# Side-chain swaps in a nanobody against a bacterial phosphohexomutase domain

The target was a bacterial alpha-D-phosphohexomutase alpha/beta/alpha domain-containing protein: MDQSIFRAYDIRGKYPSQINAETVREVMPTIVKALAMPPKSPKTVVLGHDARLSSPELYEACIEALGKEKGVRVMQAGLITTPMLYFLVNKHKAAGGMVVTASHNPKEYNGLKMVRAGAIPVSGKDVLARMPKNGK

The starting binder was a nanobody, numbered sequentially along its chain: QVQLVESGGGLVQAGGSLRLSCAASGSISSFDIVGWYRQAPGKQREVVATSLNPGIGDYADSVKGRFTISRDNDKNTVDLQMNNLKPEDTADYYCRAWRFRIFTKIYRYWGQGTQVTVSS

The two are predicted to dock like this:
């Protein structure tokens, strides 16, 4: 996995060479840890995507990967912007949220913006710091 | 039980046009996203155009300005109008559709494909 995808504000890279469905599956358990969700149920995660060509496949991968996480309930928001993600997380008192987006980057880029409860940003560096070491 | 069936492929000279159609056995308006993909021999499958509902989709740079995706409610299809075709557009073309439901439910479908050959 190309570790350069873990950025100061998000996870971001070129699709499909740096970020793809396999990348999403590999990092999602660590993202869930980085959300620092409270132990009480439901652990609702709001999930949305932007209009980029690669967003449908990355969104699908996010849904599937989150579905494997114990105690996580996905609230599918569909086509949203980053500000809408923040609003929905707070409105529904969700445990966290993500949007598949690369903001204003060139079209070949995509990524994940992540927030915890209260719509508090989670950086790509926070996720990297929690990634498993090789083979362990 | 939704099925997707592509049609409209064939052999065309460079500079020509083709219109591909993706017909759904259910209502096309029920899909949140429909995408047209292509796969040339020995290449990976790539997305060339998407249609969102609601929203506006996008095009790969290699086809932008030449291809137009549209939903045809009367025919219950998602069409790909391909103009100014180039030999590099030669590929099998597939449609794919997603219907996203609450929580983790996803309904996703692929068509069988239609071949487009663009001769020089």
């Amino acid at each position: 996995m190309d570790q350069s995808i873990f950025r100061a504000y998000d996870i971001r890279g070129k699709y499909p060479s740096q970020i793809n469905a396999e990348t999403v599956r590999e990092v999602m358990p660590t993202i869930v840890k980085a959300l620092a969700m409270p132990p009480k149920s439901p652990k609702t995660v709001v999930l949305g995507h932007d209009a980029r060509l690669s967003s449908p496949e990355l969104y699908e991968a996010c849904i599937e990967a989150l579905g494997k996480e114990k105690g996580v309930r996905v609230m599918q928001a569909g086509l949203i912007t980053t500000p809408m993600l923040y609003f929905l997380v707070n409105k529904h008192k969700a445990a966290g949220g993500m949007v598949v987006t690369a903001s204003h980057n060139p079209k070949e880029y995509n990524g994940l913006k992540m927030v915890r409860a209260g719509a508090i940003p989670v950086s790509g560096k926070d996720v990297l710091a929690r990634m498993p070491k090789n083979g362990k | 039980q939704v099925q997707l069936v592509e049609s409209g492929g064939g052999l065309v000279q460079a500079g020509g046009s083709l219109r591909l159609s993706c017909a759904a056995s259910g209502s096309i308006s029920s899909f949140d996203i429909v995408g047209w993909y292509r796969q040339a021999p020995g290449k990976q499958r790539e997305v060339v155009a998407t249609s969102l509902n609601p929203g506006i989709g996008d095009y790969a740079d290699s086809v932008k300005g030449r291809f137009t995706i549209s939903r045809d409610n009367d025919k219950n299809t998602v069409d790909l109008q391909m103009n100014n075709l180039k030999p590099e557009d030669t590929a099998d073309y597939y449609c794919r559709a997603w219907r996203f439901r609450i929580f983790t439910k996803i309904y996703r479908y692929w068509g069988q494909g239609t071949q487009v050959t663009v001769s020089s």

The site combined helical target residues (P56, E57, Y59, E60, I63, E64), strands (H49, R73 to Q76) and loops (including A51, L53, L79, K107). The binder's CDR3 covered the helix and adjoining strand, while CDR2 met the loops.

Nothing here was measured: every structure and outcome was computed. Each mutant was built from, and compared with, the best design so far, called the incumbent.

## Y to R at position 59, T to M at position 104

This mutant was predicted to associate far less readily than the starting design, and had no reliable pose. In CDR2, binder Y59 had hydrogen-bonded through its backbone to target K107; in CDR3, T104 had rested against target I63 and V74. Charge repulsion at 59 or crowding at 104 could have been responsible.

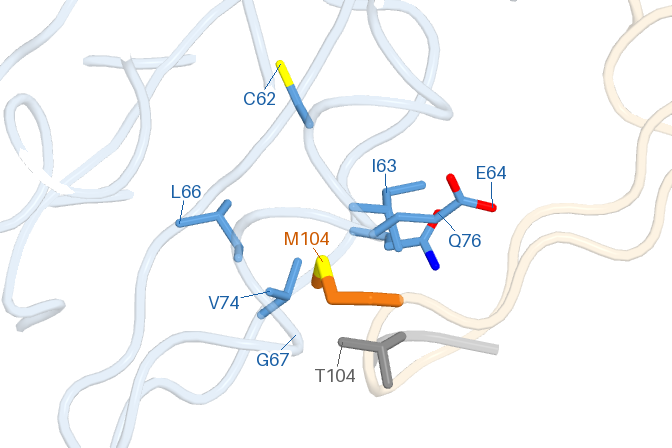
T to M at 104, overlaid on the earlier pose near target I63 and V74, with the old side chain gray, the new orange and target residues blue. Each close-up shows one of several predicted models, with close polar atoms joined by dashes; the text follows the consensus of the predictions, so the two can differ.

## F to Y at position 100, I to L at position 102

After these CDR3 swaps, modelled affinity was much lower, and no dependable pose emerged. Binder F100 had packed against target Y59 and I63, whereas I102 only grazed Q76. The added hydroxyl therefore altered the more engaged residue, although the pair could not be separated.

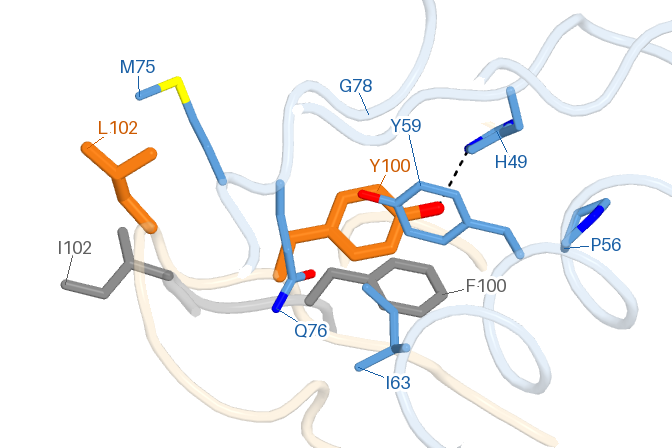
F to Y at 100 and I to L at 102, with target Y59, I63 and Q76.

## F to Y at position 100, R to K at position 108

This mutant behaved as a severely compromised binder in the prediction, with no settled pose. Binder R108, in CDR3, had formed salt bridges with target E60 and E64. Lysine preserved that charge, so suspicion fell on the tyrosine shared with the previous mutant.

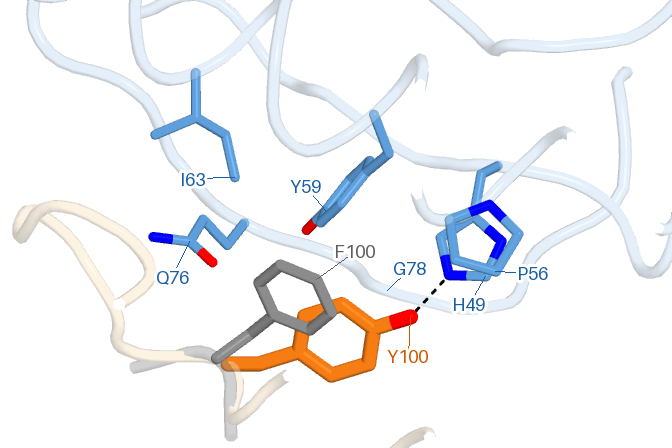
F to Y at 100, with target H49, Y59 and I63.

## R to Q at position 96

Predicted affinity went down sharply, and the binder could not be placed reliably. Its CDR3 residue R96 had bridged target E57 and E60. Glutamine can hydrogen-bond but is neutral, which suggested that this acidic patch needed a positive partner.

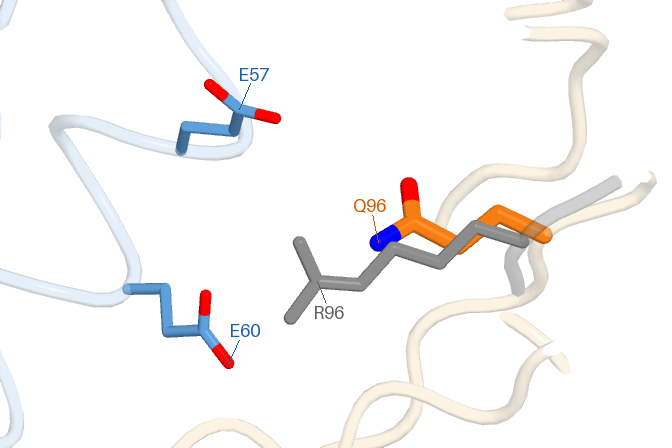
R to Q at 96, overlaid on the earlier pose beside target E57 and E60.

## F to G at position 103, T to I at position 104

The model had this mutant associating far less readily than the incumbent, without a trustworthy pose. Binder F103 had lain against target R73 and made a backbone hydrogen bond to Q76. Losing its ring may have loosened CDR3, or isoleucine may have fitted poorly beside target I63 and V74.

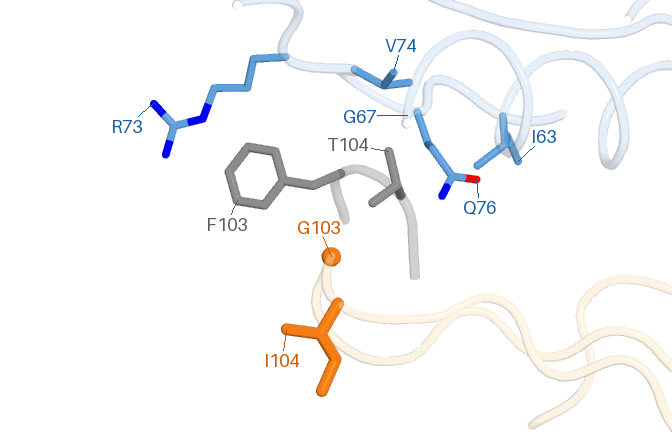
F to G at 103 and T to I at 104, overlaid on the earlier pose near target I63, R73 and V74.

## I to L at position 102, R to K at position 108

After these swaps, predicted affinity was higher, and the mutant became the incumbent. Binder L102 still only brushed target Q76, K108 kept the salt bridges to E60 and E64, and W98 gained packing against E60. Neither swap could claim the credit alone, but their success together further implicated Y100 in the earlier losses.

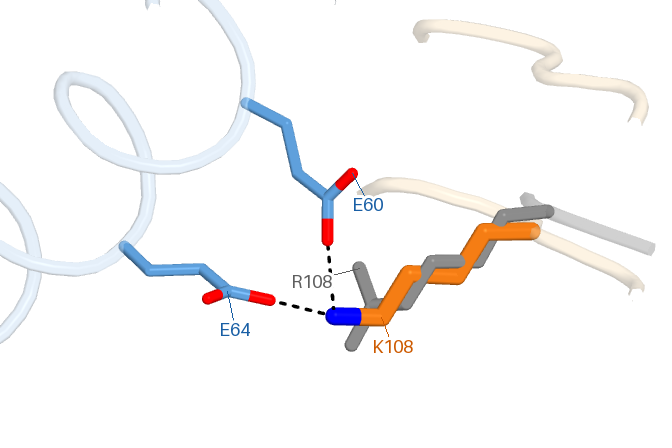
R to K at 108, with target E60 and E64.

## L to F at position 52, F to Y at position 100

This mutant was modelled as a badly compromised binder with no credible pose. Binder L52, in CDR2, had packed against target A51 and L79. A larger ring might have disturbed that fit, but the recurring Y100 was again a suspect.

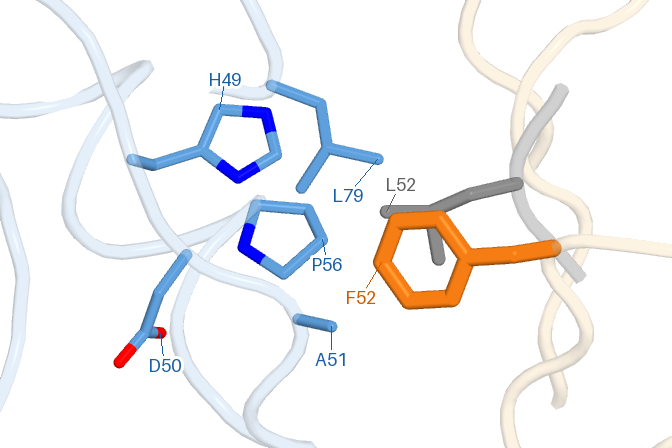
L to F at 52, with target A51, P56 and L79.

## L to F at position 52, N to T at position 53

Predicted affinity went down. Binder F52 kept target A51 and reached H49 and P56, but gave up L79. Neither asparagine nor threonine at binder position 53 touched the target consistently, and the contacts did not reveal which swap was costly.

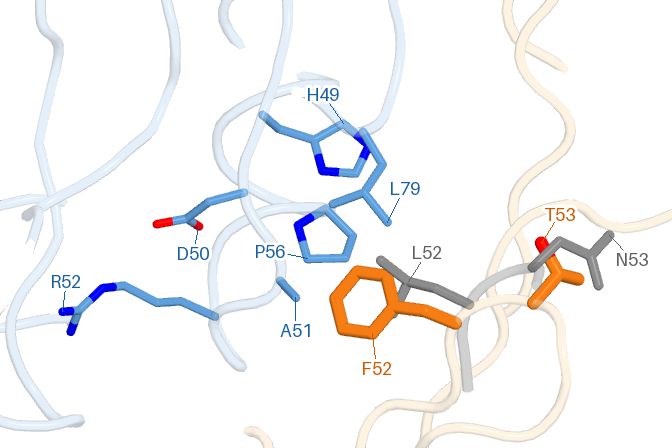
L to F at 52 and N to T at 53, with target H49, A51, P56 and L79.

## F to Y at position 100

This single mutant was predicted to associate far less readily, and its pose was unresolved. One hydroxyl was therefore enough to cause the loss. In this background, the largely nonpolar contact with target Y59 and I63 apparently could not accommodate its bulk or polarity.

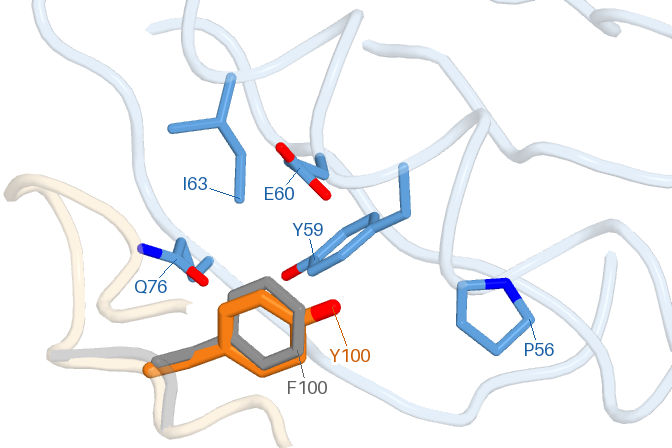
F to Y at 100, overlaid on the earlier pose beside target Y59 and I63.

## T to G at position 104

After this swap, computed affinity was much lower. Binder T104 had packed against target I63, G67 and V74, whereas glycine only skimmed I63, V74 and Q76. Binder F103 also lost its backbone hydrogen bond to Q76, suggesting that threonine had been steadying this arrangement of the loop.

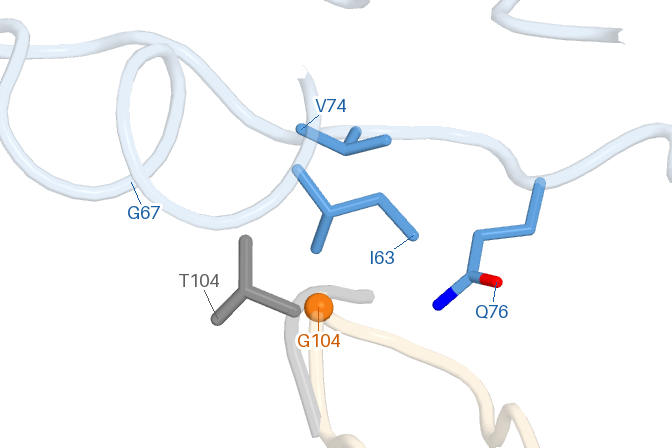
T to G at 104, with target I63, G67, V74 and Q76.

## L to F at position 52, R to P at position 101

This mutant behaved as an improved binder in the model and became the incumbent. Binder F52 traded target L79 for H49, R52 and P56, while keeping A51. In CDR3, P101 retained the backbone hydrogen bond to target Q76, L102 added one to Q76's backbone, I106 gained E64, and T104 left I63. Proline restricts backbone motion and may have organized the loop, though its contribution was not isolated.

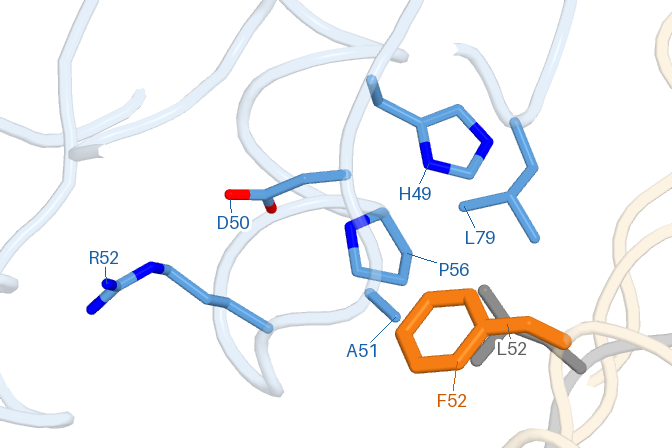
L to F at 52, with target H49, A51, R52 and P56.

## I to A at position 33, F to Y at position 100

Predicted affinity stayed about the same, so the incumbent remained. In CDR1, alanine touched target P56 as isoleucine had. Binder Y100 left target I63, packed against H49, Y59, Q76 and G78, and hydrogen-bonded to H49. Its hydroxyl now had a partner, perhaps made accessible by the smaller A33 or by the swaps at 52 and 101.

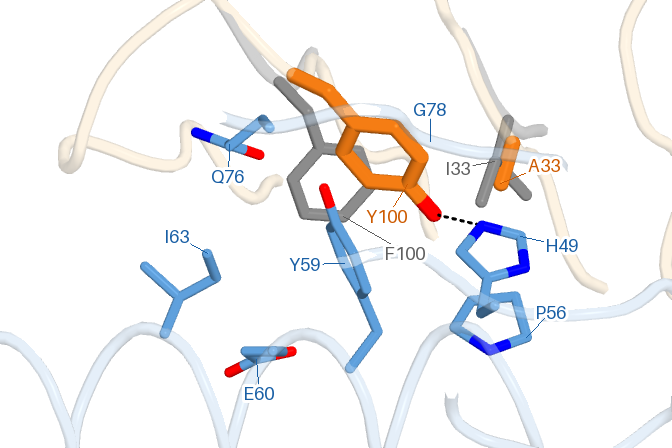
I to A at 33 and F to Y at 100, with target H49, P56 and Y59.

## T to G at position 104

This time the glycine mutant was predicted to associate more readily, and it became the incumbent. Binder T104 had by now given up its packing for a backbone hydrogen bond to target Q76, which glycine kept. Binder F52 gained target L79, while P101 lost its bond to Q76. The side chain had apparently become dispensable, and glycine's flexibility may have eased the rearranged loop.

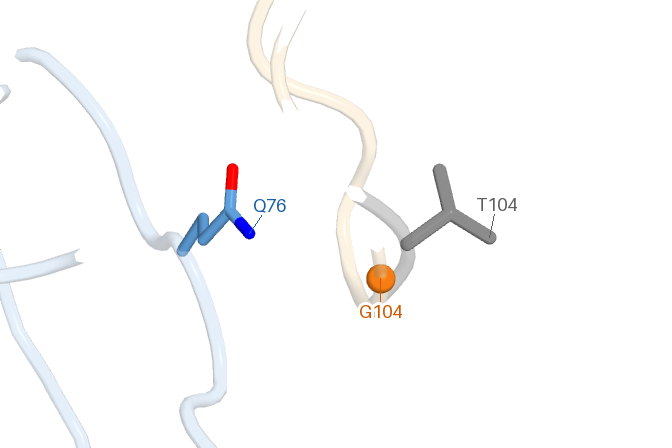
T to G at 104, with target Q76.

## Y to F at position 59, F to R at position 100

After these swaps, expected affinity was much lower. Binder F59 preserved the backbone bond to target K107. R100 hydrogen-bonded to target H49 and packed against H49 and Y59 but left I63; binder T50 and I106 lost L53 and E64, respectively. Putting a charge in an aromatic ring's place was the likelier cause, though it was not tested alone.

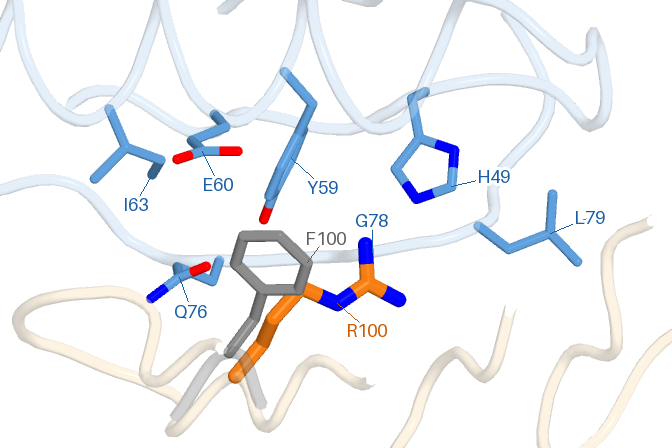
F to R at 100, with target H49, Y59 and I63.

## F to V at position 52

This mutant was modelled as roughly equivalent to the incumbent and was not adopted. Valine kept target H49, A51 and L79 but lost P56. Binder I33, T50 and N53 picked up target H49, P56 and L79, respectively, although I106 lost E60. Neighbours seemed able to compensate for a smaller hydrophobic side chain.

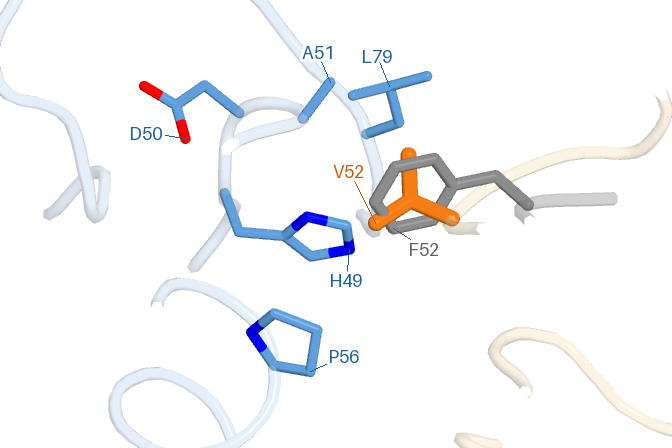
F to V at 52, with target H49, A51, P56 and L79.

## D to N at position 58, P to A at position 101

Predicted affinity went down steeply. In CDR2, binder N58 still touched target L53 but exchanged the K107 salt bridge for a hydrogen bond to A51's backbone. A101 made a backbone bond to target Q76, which proline had only grazed, yet binder Y37, T50 and L102 lost packing against E57, L53 and M75, respectively. The missing charge, a looser CDR3 or both could have been responsible.

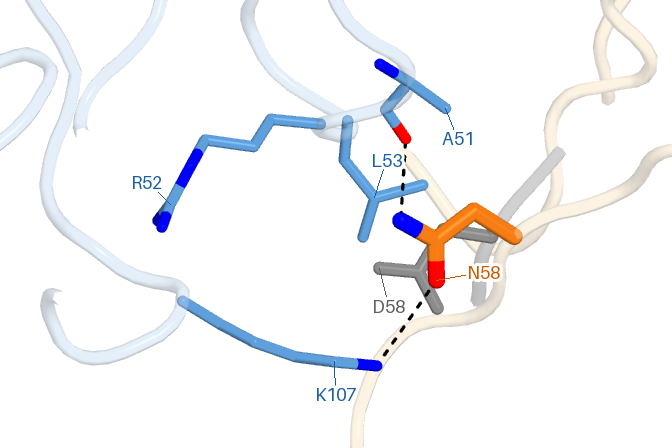
D to N at 58, with target A51, L53 and K107.

## The resulting design and the target's preferences

The best design carried L to F at 52, R to P at 101, I to L at 102, T to G at 104 and R to K at 108. Its predicted binding was far better than the start's, with a confidently modelled interface.

Its sequence was: QVQLVESGGGLVQAGGSLRLSCAASGSISSFDIVGWYRQAPGKQREVVATSFNPGIGDYADSVKGRFTISRDNDKNTVDLQMNNLKPEDTADYYCRAWRFPLFGKIYKYWGQGTQVTVSS

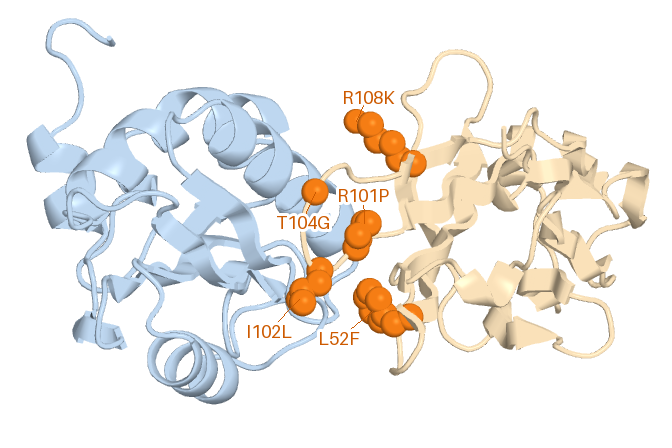
The whole final complex, with the target pale blue, the binder pale orange and the changed side chains as orange spheres.

The predictions favored positive binder residues facing target E57, E60 and E64: arginine at 96, with lysine serving at 108. Nonpolar packing came from binder W98 on target P56, F100 on Y59 and I63, I106 on I63, and L102 and F103 along R73 to M75. Backbone bonds from 102 and 104 held target Q76. At binder position 52, phenylalanine or valine suited target H49, A51 and L79, while acidic D58 and D61 paired with target K107.

The predictions argued against neutralizing binder position 96 and, less certainly because the swaps were paired, against neutralizing 58, removing the ring at 103 or putting arginine at 100. Tyrosine at 100 was tolerated only where it reached target H49, and glycine at 104 was favored only once threonine's packing had gone.